The starting design was a 67-residue minibinder that laid two helices and the loop between them across a largely hydrophobic surface of arsenite methyltransferase.

Target sequence: MEKIEIERSKVCRVERAGALDISLRKLFQDPRKIVGPFVKEGMTVFDLGCGPGFFTIEMAKRVGSAGKVVAVDLQEGMLEIVKGKIRNTNLQDIIELHKCQSDKIGLSITADFILIFYMLHEVPNQSSFLKEVHGLLKPNGKVLIVEPKFHVTKDDFKKYRELLKEIGFGIVEEPNVFFSRSFLINKIA

Starting binder sequence: MEFTEEEKEFAKKRGEQAIEFIEKRFGMSPLEFDQEQFMEFLKDVFKHEKSEKGKKAIAEYLKKRLN

Backbone model:
Amino acid sequence: MEKIEIERSKVCRVERAGALDISLRKLFQDPRKIVGPFVKEGMTVFDLGCGPGFFTIEMAKRVGSAGKVVAVDLQEGMLEIVKGKIRNTNLQDIIELHKCQSDKIGLSITADFILIFYMLHEVPNQSSFLKEVHGLLKPNGKVLIVEPKFHVTKDDFKKYRELLKEIGFGIVEEPNVFFSRSFLINKIA
Amino acid sequence: MEFTEEEKEFAKKRGEQAIEFIEKRFGMSPLEFDQEQFMEFLKDVFKHEKSEKGKKAIAEYLKKRLN
């Protein structure tokens, strides 16, 4: 059993995203603490499955004017929300919006850091997706993959671990994120 | 264990915030978790809390909430 069911679960469930108070989300899943250790000034960063930009905004502040954040989402509506948030701010020159396809990221540049937050379980083919991510990662770059507990089981996470190794990633550590399972990974091959 | 009223109020607030987060973010109720799931939930709440006395107060509150 190597696949996760993908197409039933859209990238972002509107009723859940709209019901959660932003200050409550930040209390338990503070973007400064989750991405801050890995995002430095001048980096190129991808936010894969960016949604309304919860992590995109924080990462853009950290990379600064010499860096870049590419916010990637399947849903045009999510990218329009991010566009609205950054309009008439200095972040407008740092954040690039990119609409992907369900089975292809489609970027031609590489990144120092890639965030995959609550998205891996939703892609149609995890193997194909992770192979594309491997090619998009700079040799010394890192990826943070975060998945929700119980929706993604311990057994599912074991399968992800084996798949990551097969593709050519090494697991650096498993950061603590509230009610989540996560990998910080690097490029071995 | 004996806690001040301030510690009890903090434990209630933080415990309810943790429950609300799980319910709204994931559509699950920690109050309906089986024993293994509830213990895993408590471990996550503990990792988020720095104070050992705070951890104990929150755990006591959440265990009472089950009953």

The binder's first helix, through Gln17 and Phe21, covered the target's Leu24, Leu27 and Phe28, while its Phe26 reached the target's Tyr118, Pro148 and Phe179. The loop and second helix gathered around the target's Phe150, Phe178 and Phe179. There the binder's Glu40 and Asp44 both formed salt bridges to the target's Lys149.

All structures were computed, and each effect came from comparing predicted interfaces, with nothing measured. Each candidate was built on the best design so far and judged against it.

The first candidate, Glu40Arg in the second helix, was predicted to be severely damaging. Glu40 had paired with the target's Lys149 and Arg181 and rested against Phe150. With arginine, the binder could not be placed reliably, probably because a positive charge now faced positive neighbours.

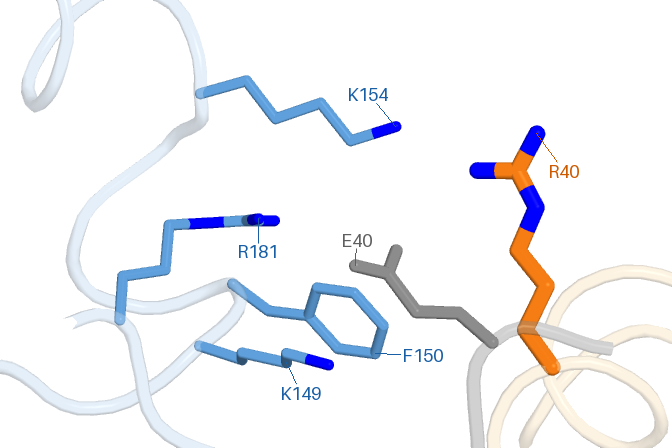
Glu40Arg laid onto the earlier pose, with the old side chain gray, the new one orange, and target residues including Lys149 and Arg181 blue. In every panel, a dashed line is a polar contact in that particular model; the discussion ignores those that don't recur across predictions.

Asp44Glu, one turn along that helix, was expected to give a much weaker binder. Besides its salt bridge, Asp44 had touched the target's Phe178 and hydrogen-bonded to the backbone of Phe179. The variant had no dependable binding position. Since glutamate kept the charge, its extra methylene may have spoiled a closely spaced polar arrangement.

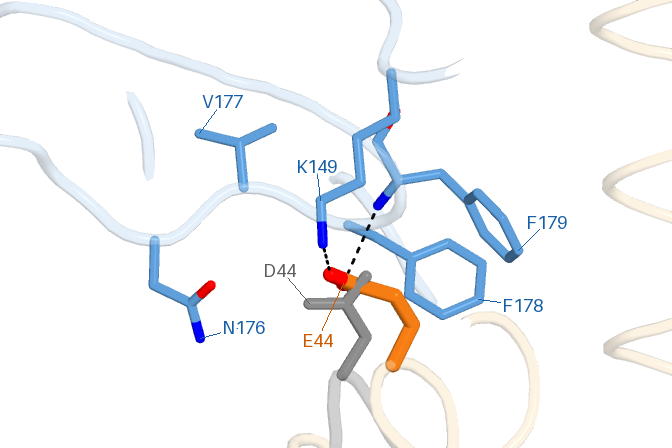
Asp44Glu beside the target's Lys149, Phe178 and Phe179.

Gln37Tyr, also in the second helix, was predicted to be highly damaging. Glutamine had lain against the target's Phe150, which tyrosine only grazed. The binder's Phe26 gained contact with Phe150 and its Asp44 with Phe179, but its Glu40 lost Phe150 and its Arg14 lost Phe28. The ring seemed to unsettle the interface without finding a good seat.

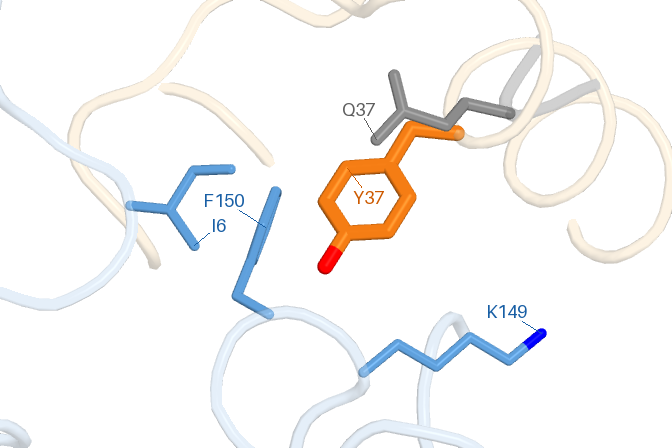
Gln37Tyr with the target's Lys149 and Phe150.

A far weaker binder was expected from His48Phe. Near the end of the second helix, His48 had touched the target's Phe28 and hydrogen-bonded to the backbone of Leu27. Phenylalanine offered a ring but no hydrogen-bonding group, and the complex became too uncertain to assign contacts.

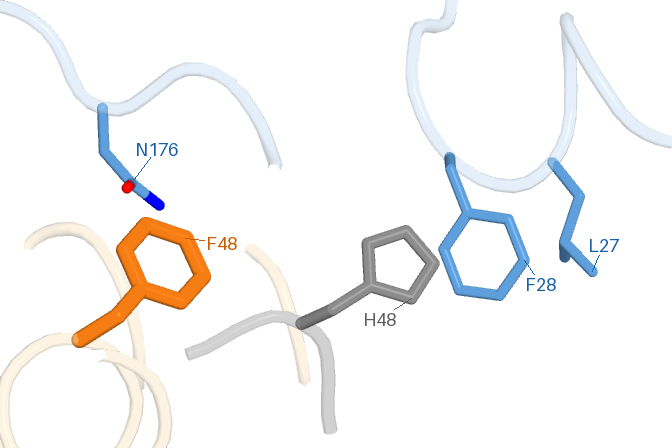
His48Phe overlaid on the earlier pose near the target's Leu27 and Phe28.

His48Asp was also predicted to be very damaging, and again left the binder's placement unresolved. Aspartate could neither donate a hydrogen bond to a backbone carbonyl nor cover the target's Phe28 well. Together, the two candidates suggested that histidine suited this spot by being both a ring and polar.

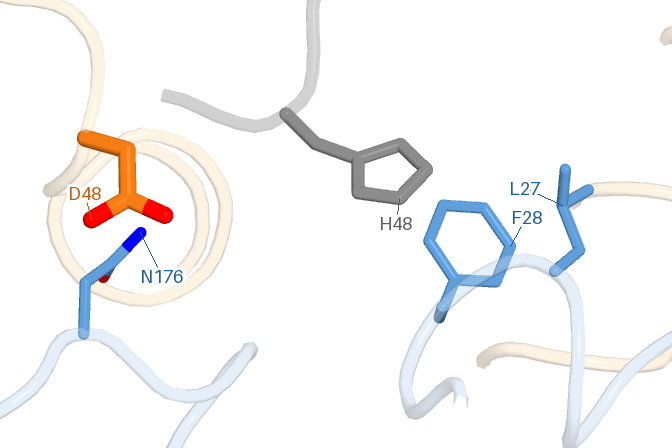
His48Asp overlaid on the earlier pose near the target's Leu27 and Phe28.

With Glu40Leu, the candidate was expected to be a weaker binder. Leucine preserved the contact with the target's Phe150 but gave up the salt bridges to Lys149 and Arg181. Removing the charge cost less than reversing it had, consistent with this basic patch preferring an acidic partner.

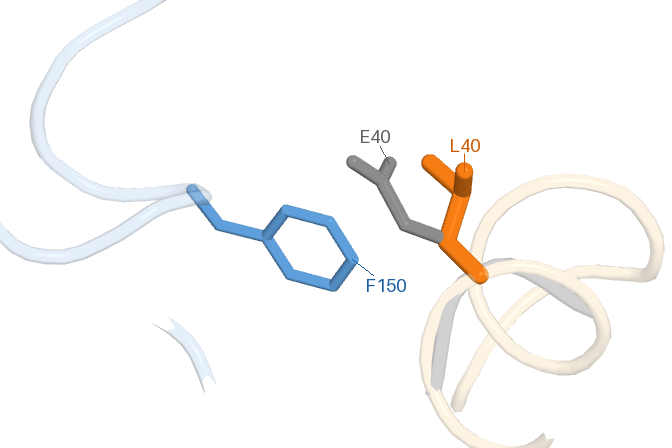
Glu40Leu by the target's Phe150, with the old binder laid onto the new pose.

Phe26Arg, at the end of the first helix, was predicted to be strongly damaging. Phenylalanine had nestled among the target's Tyr118, Pro148 and Phe179, whereas the arginine variant yielded no trustworthy complex. Burying a charge in those nonpolar surroundings was the likely cost.

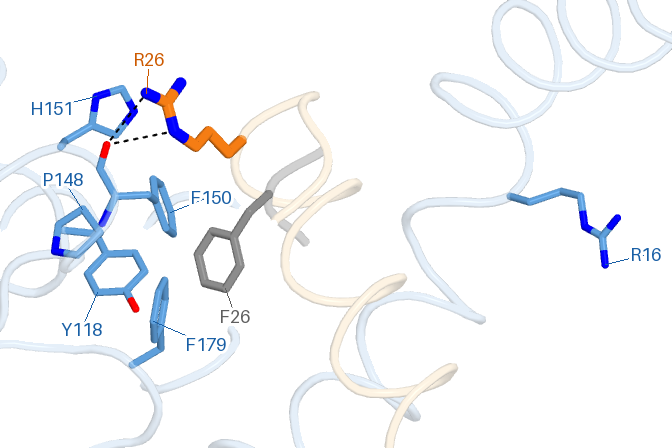
Phe26Arg among the target's Tyr118, Pro148 and Phe179.

Next door, Arg25Leu was predicted to be advantageous, and this candidate became the best design so far. Leucine kept the old contacts with the target's Leu20 and Tyr118 and added one with the target's own Arg25, although the binder's Phe21 lost touch with Leu24. A neutral side chain plausibly suited the hydrophobic neighbours while removing repulsion from the target's arginine.

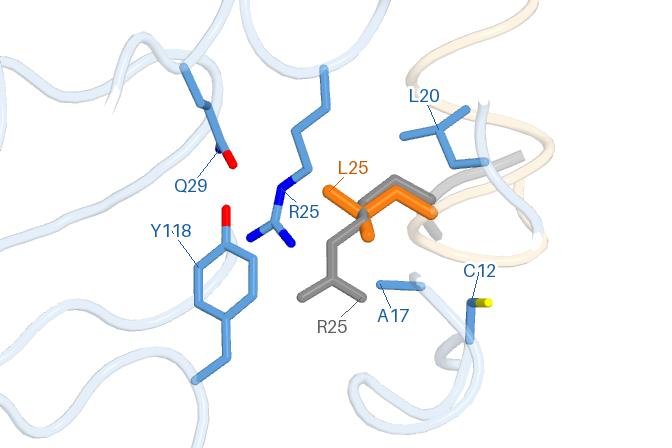
The binder's Arg25Leu with the target's Leu20, Arg25 and Tyr118.

Ile22Ala, in the first helix, was expected to produce a weaker binder. Both side chains touched the target's Phe179, but a lone methyl group presumably covered less of the ring. A new salt bridge between the binder's Glu40 and the target's Lys154 did not make up the difference.

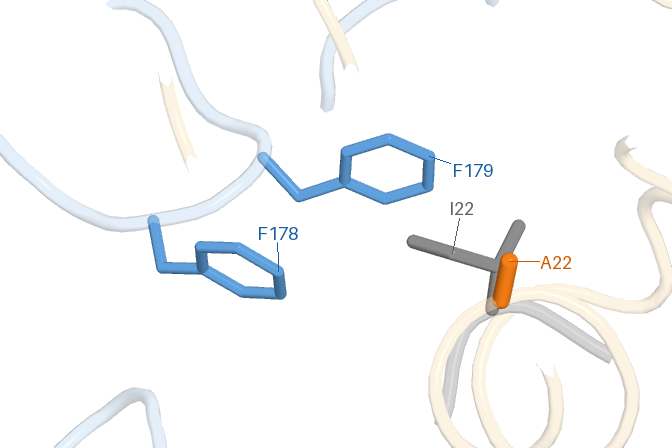
Ile22Ala next to the target's Phe178 and Phe179.

Phe46Leu was expected to make a stronger binder, and it was carried forward alongside Arg25Leu. Neither side chain at this second-helix position made lasting contact with the target, so the contacts did not explain the gain. A change in how the binder's own helices fitted together was one possibility.

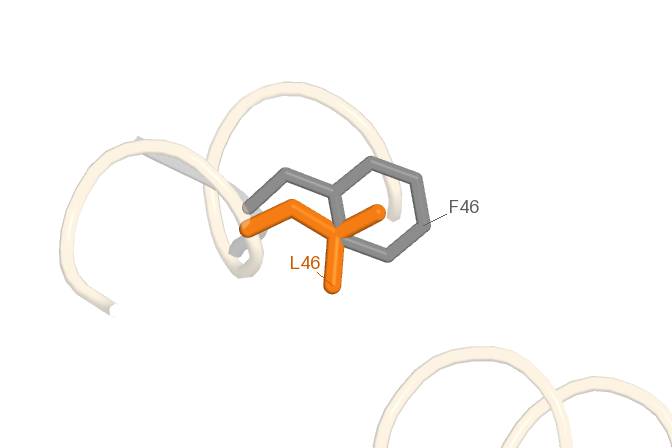
Phe46Leu, with no target residue near enough to be drawn.

The neighbouring substitution Val45Ile was predicted to be tolerated, with essentially no change, and was not kept. Isoleucine met the target's Phe178 just as valine had. The site apparently had room for another carbon but offered no reward for it.

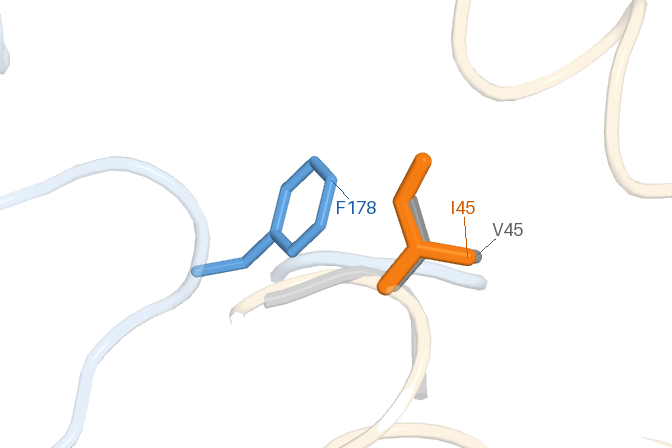
Val45Ile against the target's Phe178.

Gln17Val, in the first helix, was expected to yield a considerably weaker binder. Glutamine had stretched across the target's Leu24, Leu27 and Phe28, while valine reached only Phe28. The binder's Arg14 also lost Leu27 and Phe28, its Phe21 traded Leu20 for Leu24, and its Glu40 picked up a salt bridge to Lys154. Reach seemed to matter more than hydrophobicity here, and valine's poor helix-forming tendency may have contributed.

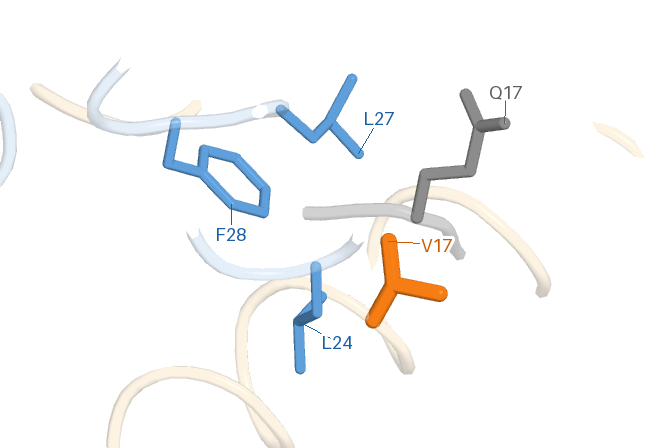
Gln17Val with the target's Leu24, Leu27 and Phe28.

Gln37Trp was predicted to be tolerated, with no clear gain, so glutamine stayed. Tryptophan retained the target's Phe150 and extended to Lys149 and Phe179. The binder's Leu25 and Asp44 also gained steady contact with Tyr118 and Phe179 respectively, but its Glu40 lost the salt bridge to Arg181, perhaps cancelling the benefit. Bulk alone was therefore unlikely to explain the earlier tyrosine result, though that candidate had a different parent.

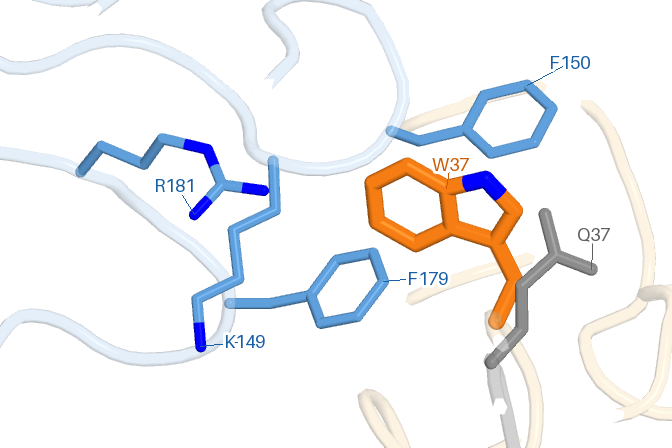
Gln37Trp with the target's Lys149, Phe150, Phe179 and Arg181.

Phe26Leu was predicted to be advantageous, and it joined Arg25Leu and Phe46Leu in the best design so far. By this stage, Phe26 touched the target's Val14 and His151 as well as Tyr118, Pro148 and Phe179. Leucine lost Val14, held Tyr118, Pro148 and Phe179, and hydrogen-bonded to His151 through its own backbone. The binder's Leu25 also regained the target's Arg25, and its Asp44 settled against Phe179. Unlike arginine, leucine kept the site nonpolar, and its smaller size may have let the backbone sit more favorably.

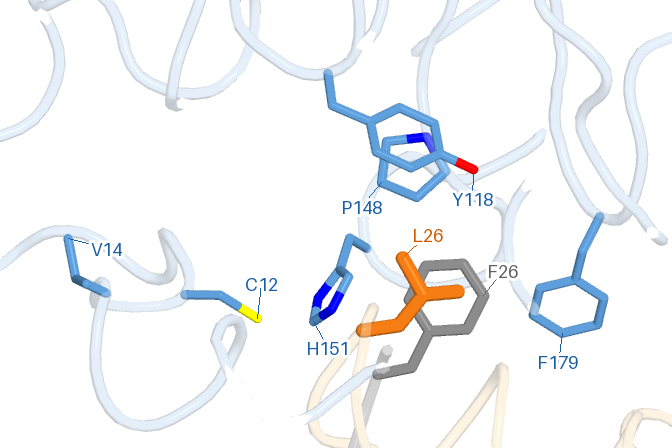
Phe26Leu among the target's Tyr118, Pro148, His151 and Phe179.

For Asp44Trp, the prediction was a much weaker binder. Tryptophan could not reproduce the salt bridge to the target's Lys149 and was ill-suited to replace the hydrogen bond to Phe179's backbone. No reliable arrangement emerged. As with glutamate, the result pointed to a need for a short acid, despite the aromatic rings nearby.

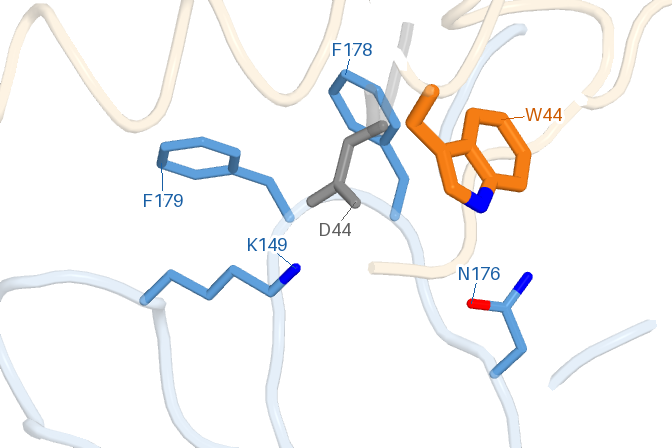
Asp44Trp set onto the earlier pose by the target's Lys149, Phe178 and Phe179.

Phe41Tyr, in the second helix, was predicted to be severely damaging. Phe41 had leaned on the target's Phe179, and adding just a hydroxyl left the binding mode uncertain. That group may have been crowded, or buried without a hydrogen-bonding partner.

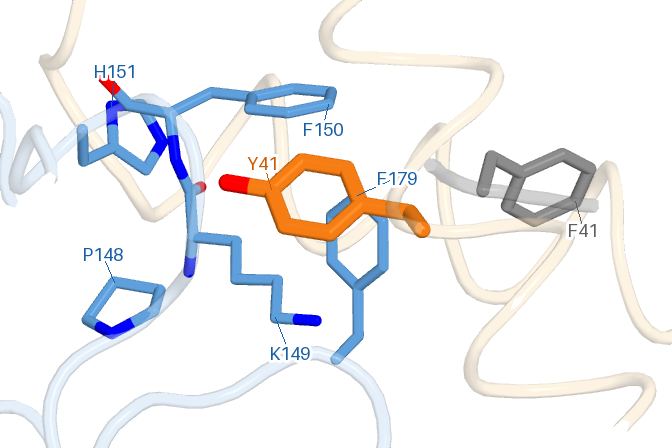
Phe41Tyr set onto the earlier pose near the target's Pro148, Phe150 and Phe179.

The best design overall combined Arg25Leu, Phe26Leu and Phe46Leu. It had a confidently modelled interface and was expected to be a much stronger binder than the starting design.

Final binder sequence: MEFTEEEKEFAKKRGEQAIEFIEKLLGMSPLEFDQEQFMEFLKDVLKHEKSEKGKKAIAEYLKKRLN

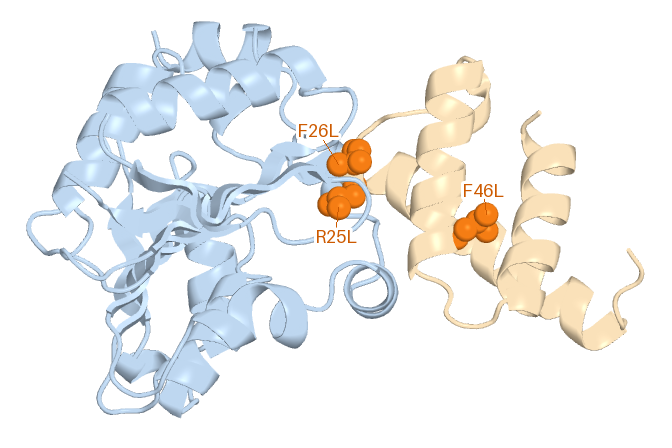
The final complex, with the target pale blue, the binder pale orange and the substituted side chains as orange spheres.

For this target, the predictions favored close nonpolar coverage supported by precisely placed acids. Leucine was preferred at binder positions 25 and 26, around the target's Tyr118, and also at 46, away from the interface. The target's Phe179 was best served by Ile22 and Phe41, within a cluster that included the binder's untested Met28 and Phe33. Valine or isoleucine at 45 suited the target's Phe178. Beside the target's Lys149 and Arg181, the preference was for glutamate at 40 and specifically aspartate at 44.

Around the target's Phe28, where the untested binder residue Phe21 also lay, the predictions favored the reach of Gln17 and the polar ring of His48, although the histidine's hydrogen bond was absent from the final model. Position 37 accepted glutamine or tryptophan. The changes predicted to be worth avoiding were positive charge at 25, 26 or 40, loss of the acid at 40, shorter side chains at 17 or 22, longer ones at 44, phenylalanine or aspartate at 48, and tyrosine at 37 or 41.